Target, the Appr-1-p processing domain protein from Actinomycetes: MPTTHTTGDLLTLGLPALAHGCNCRGSMAGGIARQVRERWPALVREYERRCLAGEFRLGDVMPWETPEGVVVYNLATQVERGADARLEAIDATVRAALADAAARGIDRLGVPHLGSGIGGLRWPDVWKLLEDAGAGSPVELVVVGRVHRDRG

Starting nanobody, numbered sequentially along the chain: QGQLVESGGGLVQPGGSLRLSCADAGDISNVVARAWYRQAPGKERELVARISRSGTTKYADFVKGRFTISRDNAKSTLYLQMNSLKPEDTAMYYCARWDVNPSNNVVKIYWGQGTRVTVSA

Predicted structure:
Amino acid sequence: MPTTHTTGDLLTLGLPALAHGCNCRGSMAGGIARQVRERWPALVREYERRCLAGEFRLGDVMPWETPEGVVVYNLATQVERGADARLEAIDATVRAALADAAARGIDRLGVPHLGSGIGGLRWPDVWKLLEDAGAGSPVELVVVGRVHRDRG
Amino acid sequence: QGQLVESGGGLVQPGGSLRLSCADAGDISNVVARAWYRQAPGKERELVARISRSGTTKYADFVKGRFTISRDNAKSTLYLQMNSLKPEDTAMYYCARWDVNPSNNVVKIYWGQGTRVTVSA
């Protein structure tokens, strides 16, 4: 499927599934991760448990079925907090999330500008990975940029 | 594997209609989506329409309501009803399916051999 780009709020666009980047240290302090923490506390408790038990490592994906019926994919895209995002981890975790979404009959997966800005990656490099991952999937990968915080 | 067989292509006048069929003799238990793609001479292969396992459809913008993707799961057959055909619809049309491997959760695409559609005055 062609990868598409739009602007808006990832959590309020009515998408059947969404994904976001996570560290492996059990912290959801900023950006989209903070909004996930505020909306789904049970998700955060399981994410934290896995991190503390060494069960959430770089390249892992934690799918979470919300009460609203949205599936949230927690992507281990970095080990540490801050500017530690890894291109290979983004590639692996997005492909795994697309595969899981396909198996569930989900037709769209929303993602933010993964690993760019605070994560320290260049957006054109991440965009290329997302285009290639979407091309091999029956799931439409929808990249959601923020209007006033276009940190690529 | 080489189980996807397209049919129903041919020569048609502008404004005419064709119905493409794709027979799939394989096990469909792992199929997560099916689609029609097309490739015109000198162009890249492009999506025409996709139908998910749940029956949700997506059409390319150039379709503009002229085509309808459908399926008959009992017959393992995918269809593309093409109405109001234009010369720019001239292409090789391919059936595709995505399978998930339940052992490793890897999605793989399979292609048919294609059926030719020619729209000429």

All structures and effects on binding here are computed, not measured, and reflect how a structure prediction model judges each interface.

## Design 1: V32N and W98F

The nanobody's Val32, in CDR1, rests on target Ala102. Its Trp98, in CDR3, covers target Ser137 and Pro138 and hydrogen-bonds to the backbone of Gly136. What follows from combining V32N and W98F?

The design underperforms the starting sequence in silico, and the model cannot place it reliably. Asparagine brings a polar group to a nonpolar contact, and phenylalanine lacks tryptophan's hydrogen-bond donor. Either substitution could be responsible, and neither is kept.

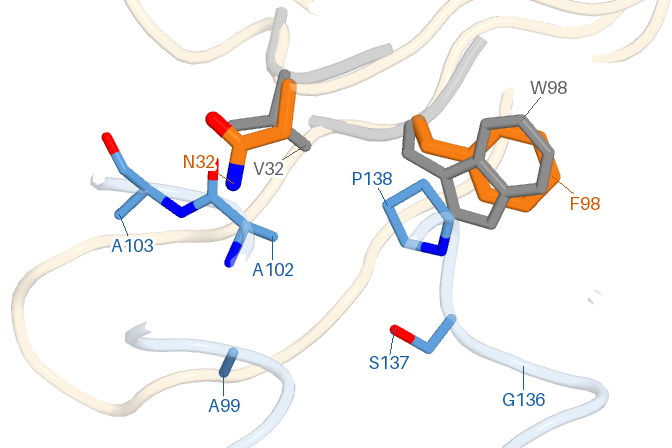
V32N and W98F are overlaid on the earlier pose near target Ala102 and Gly136 to Pro138, with old side chains gray, new ones orange and target residues blue. In every panel, a dashed line is a polar contact in that particular model; the text goes by what most predictions agree on, which may be fewer bonds.

## Design 2: R53W

Arg53, in CDR2, hydrogen-bonds to the backbone of target Ala103. How does R53W fare?

It underperforms in silico, so the starting nanobody remains the parent sequence. No dependable binding geometry emerges. A flexible arginine is probably better able than a bulky, rigid indole to reach the backbone near the end of this target helix.

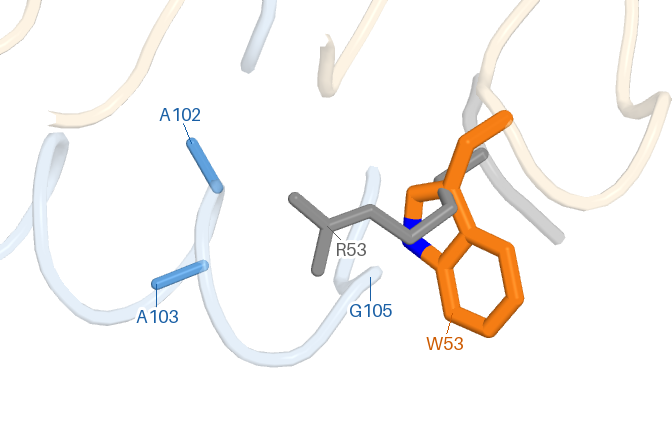
R53W is shown beside target Ala102, Ala103 and Gly105.

## Design 3: N105L

Asn105, in CDR3, lies against Ala99 on that same target helix. What does N105L do?

This design outperforms the parent sequence in silico and replaces it. Leucine only grazes target Ala99 and Asp100, and the binder's Val100 loosens from target Ala103, so the contacts do not explain the gain. A nonpolar side chain may simply suit this alanine-rich surface better than an amide.

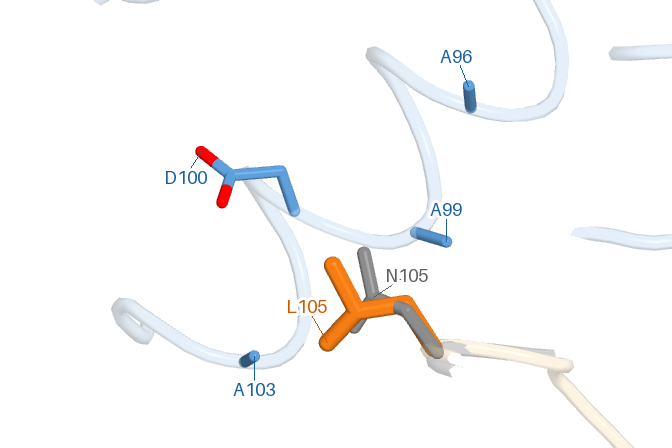
N105L appears with target Ala96, Ala99, Asp100 and Ala103.

## Design 4: W98L

The binder's Trp98 engages the target loop from Gly136 to Pro138. What happens when W98L puts a branched aliphatic side chain there?

The design underperforms by a wide margin in silico and is set aside. Its position on the target is uncertain. Leucine is still hydrophobic, so the loss suggests that this loop needs something more, perhaps a broad, flat ring to lie against the proline.

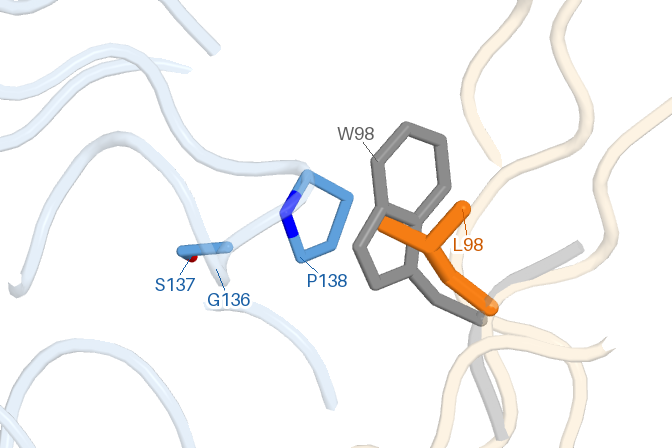
W98L is overlaid on the earlier pose beside target Gly136, Ser137 and Pro138.

## Design 5: K58S

Lys58, in CDR2, leans on target Met1 and forms a salt bridge with target Glu140. How does K58S compare?

In silico it underperforms the parent sequence, which keeps its lysine. The model settles on no clear arrangement, but serine is uncharged and short, so it probably gives up both the salt bridge and the methionine contact.

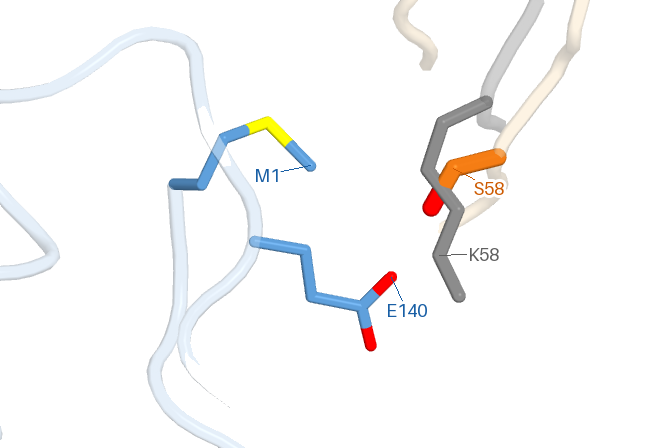
K58S is drawn with target Met1 and Glu140.

## Design 6: V107I

Val107, in CDR3, touches target Ala99. What comes of adding one carbon through V107I?

The substitution outperforms the parent sequence in silico and is carried forward with N105L. Ile107 reaches Leu98 and Ala99 on the target helix as well as Ser137 and Pro138 on the target loop. The longer branch likely fills space between the two and buries more nonpolar surface.

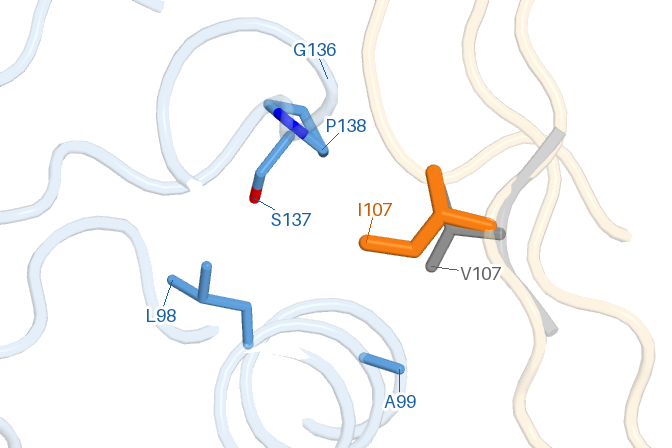
V107I is shown among target Leu98, Ala99, Ser137 and Pro138.

## Design 7: V100S

Val100, in CDR3, now only brushes target Ala99, Ala102 and Ala103. What is the effect of V100S?

It underperforms heavily in silico, and valine stays. The modelled complex is unreliable, and such light contacts do not account for so large a loss. Valine may shield the alanine patch from water or help hold CDR3 in shape, jobs that a small polar serine would do poorly.

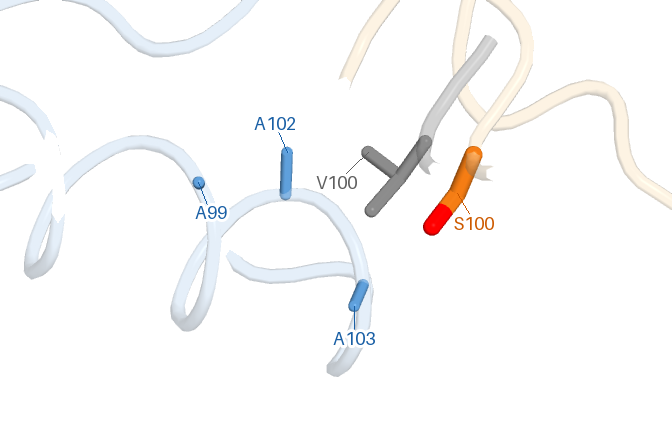
V100S appears beside target Ala99, Ala102 and Ala103.

## Design 8: I107N

The binder's Ile107 spans target Leu98, Ala99, Ser137 and Pro138. How does I107N, similar in size but polar, perform?

The design underperforms in silico and is dropped. Asn107 merely skims target Gly136 to Pro138 and no longer bears on the helix. Together with V107I, this suggests that the site favors a hydrophobic side chain large enough to meet both helix and loop.

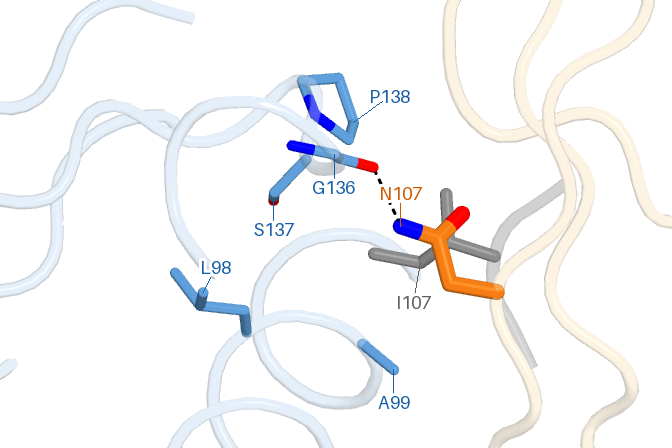
I107N is drawn with target Leu98, Ala99 and Gly136 to Pro138.

## Design 9: A33V

Ala33, in CDR1, sits against target Pro138. What do the two extra methyl groups of A33V bring?

This variant greatly underperforms the parent sequence in silico, so alanine is retained. Val33 still meets Pro138, but the binder's Arg50 loses its packing against that proline, and its Trp98 loses the hydrogen bond to target Gly136. The added bulk appears to crowd a snug site and disturb the neighboring contacts.

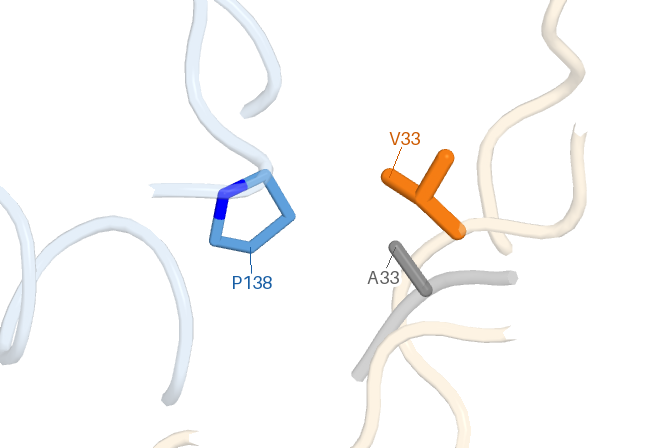
A33V is shown next to target Pro138.

## Design 10: R50Y and V100Y

Arg50, in CDR2, lies along target Met1 and Pro138 and hydrogen-bonds to the proline's backbone. The binder's Val100 lightly touches the alanines of the target helix. What results from R50Y with V100Y?

The pair underperforms severely in silico and is discarded. It yields no trustworthy placement. Tyrosine may fail to reproduce arginine's backbone bond, or may be too large at position 100, but the two effects cannot be separated.

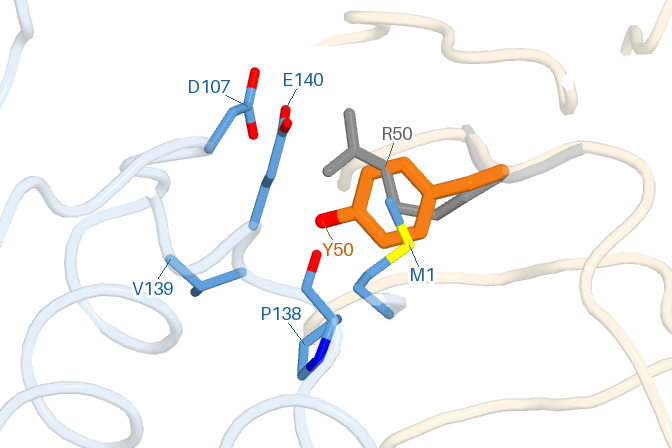
R50Y is overlaid on the earlier pose near target Met1, Asp107, Pro138 and Glu140.

## Design 11: K58R and W98L

The binder's Lys58 contacts target Met1 and Glu140, while its Trp98 holds the target loop around Pro138. What happens when K58R accompanies W98L?

In silico the combination underperforms by a large margin, leaving the parent sequence unchanged. Its contacts cannot be read with confidence. W98L has already caused a large loss alone and could explain this one, so little can be concluded about arginine, which preserves the positive charge.

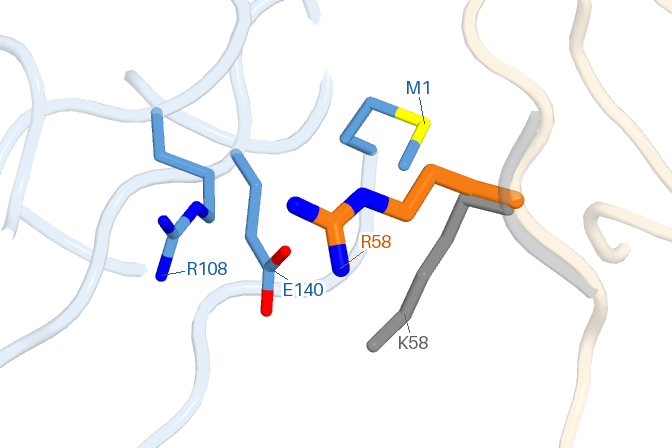
K58R is overlaid on the earlier pose with target Met1, Arg108 and Glu140.

## Design 12: K58H and I107V

The binder's Lys58 pairs with target Glu140, and its Ile107 bridges the target's helix and loop. How do K58H and I107V fare together?

They strongly underperform in silico, and neither is adopted. The model finds no convincing way to seat this nanobody. Valine reverses an earlier gain, while histidine, shorter than lysine and mostly neutral, probably weakens the salt bridge. Each one's share of the loss is unknown.

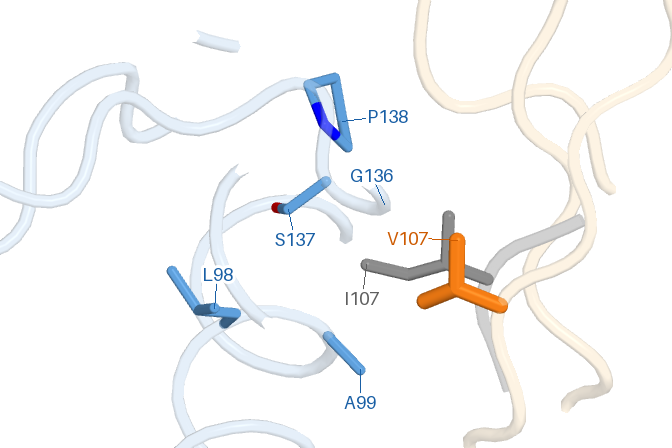
I107V appears among target Leu98, Ala99, Ser137 and Pro138.

## Design 13: V32L and S52V

The binder's Val32 touches target Ala102, and Ser52, in CDR2, just reaches target Asp107. What does enlarging both through V32L and S52V do?

The design underperforms in silico and is not kept. Leu32 extends to target Ala103, Val52 presses on Asp107, and the binder's Ser54 gains packing and a backbone hydrogen bond at target Gly105. However, framework Leu47 parts from target Pro2, and the binder's Ile107 from target Leu98. Those losses, or the cost of a nonpolar group beside a carboxylate, may outweigh the new contacts.

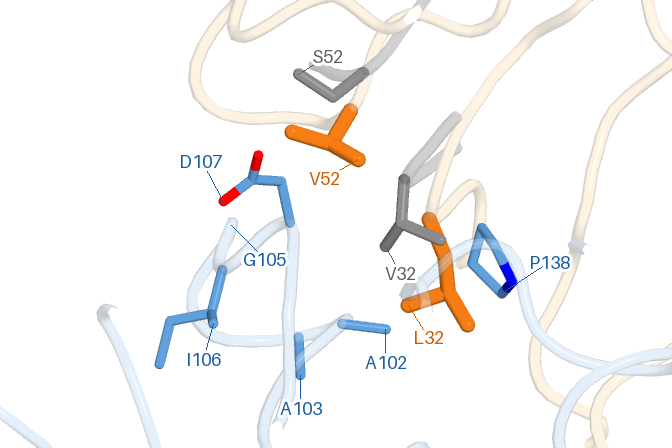
V32L and S52V are shown with target Ala102, Ala103, Gly105 and Asp107.

## Design 14: T56N and P102K

Thr56, in CDR2, touches and hydrogen-bonds to target Asp107, whereas Pro102, in CDR3, makes no consistent target contact. What comes of T56N with P102K?

Together they outperform the parent sequence in silico, and both join it. Asn56 preserves both interactions with Asp107, and Lys102 reaches target Ala103. The binder's Val100 also settles onto target Ala99, and its Leu105 onto Ala99 and Asp100. Removing proline may let CDR3 fit the helix more closely, although neither substitution is tested alone.

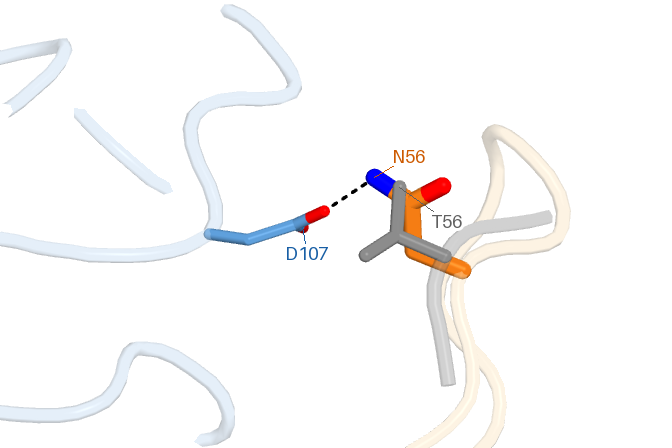
T56N is drawn beside target Asp107.

## Design 15: N56S

The binder's Asn56 both rests against target Asp107 and hydrogen-bonds to it. How does the shorter side chain of N56S compare?

It performs about equally in silico, and the parent sequence keeps asparagine. Ser56 retains the hydrogen bond without the packing. Threonine, asparagine and serine all make this bond, suggesting that a donor matters more here than exact size.

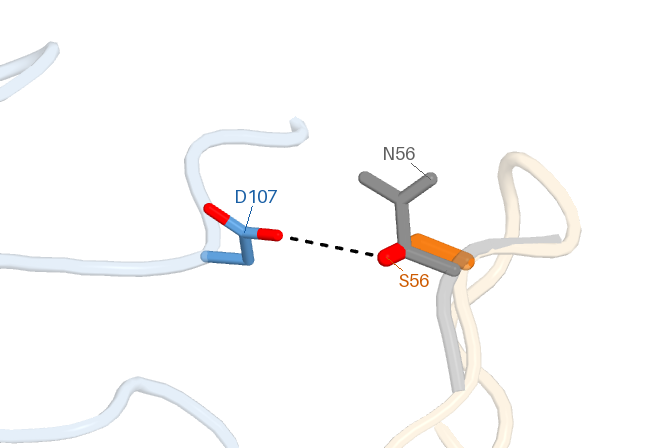
N56S is shown with target Asp107.

## Design 16: W98Y and N104L

The binder's Trp98 covers target Ser137 and Pro138 and bonds to the Gly136 backbone, while Asn104, in CDR3, has no lasting target contact. What is the result of W98Y with N104L?

The design outperforms the parent sequence in silico, and both substitutions are kept. Tyr98 still lies against Ser137 and Pro138 but lacks the Gly136 bond. Leu104 makes no regular target contact, though neighboring Leu105 now reaches target Ala96. A ring at position 98 thus seems more important than that bond. The gain could come from either substitution, and the earlier loss with phenylalanine is confounded by V32N.

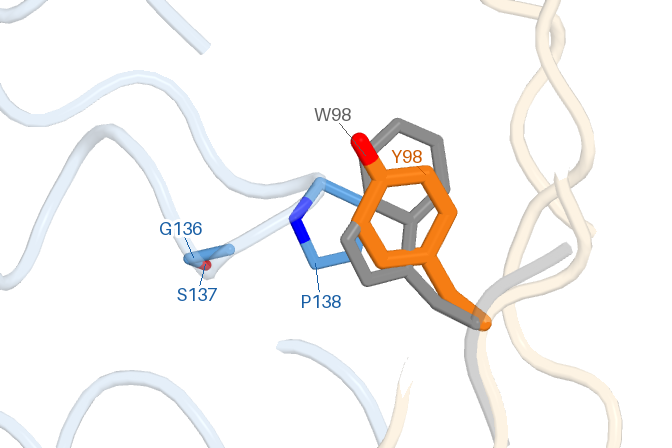
W98Y appears beside target Gly136, Ser137 and Pro138.

## What the target favors

Design 16 ranks highest and far outperforms the starting nanobody in silico. It carries T56N, W98Y, P102K, N104L, N105L and V107I, and its interface is predicted with confidence.

Its sequence: QGQLVESGGGLVQPGGSLRLSCADAGDISNVVARAWYRQAPGKERELVARISRSGNTKYADFVKGRFTISRDNAKSTLYLQMNSLKPEDTAMYYCARYDVNKSLLVIKIYWGQGTRVTVSA

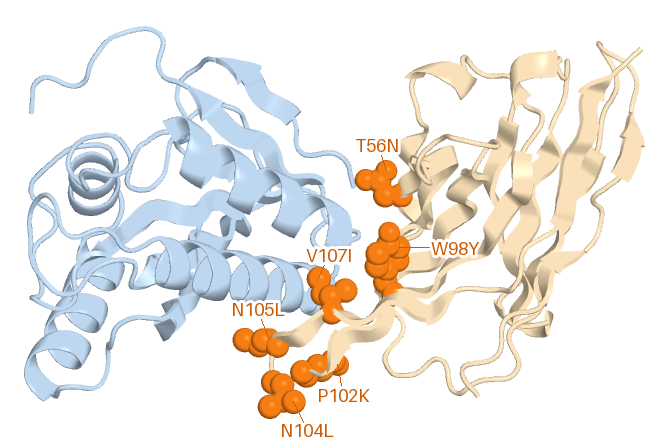
The whole final complex is shown with the target pale blue, the binder pale orange and side chains that differ from the start as orange spheres.

The predictions favor a binder that fits closely around target Pro138. This calls for a small alanine at binder position 33, tyrosine or tryptophan at 98, and Arg50 bonding to the proline's backbone. Isoleucine at binder position 107 links that loop to the target helix. Along the helix, the predictions favor the binder's nonpolar Val32, Val100 and Leu105, with Lys102 adding contact in the best design.

Polar contacts complete the modelled interface. The binder's Lys58 pairs with target Glu140, its Arg53 bonds to the backbone of target Ala103, and small donors at its positions 52 and 56 meet target Asp107.

On the binder, the predictions argue against added bulk at 33, leucine in place of the ring at 98, small polar residues at 100 or 107, and giving up the long, positively charged side chains at 53 and 58.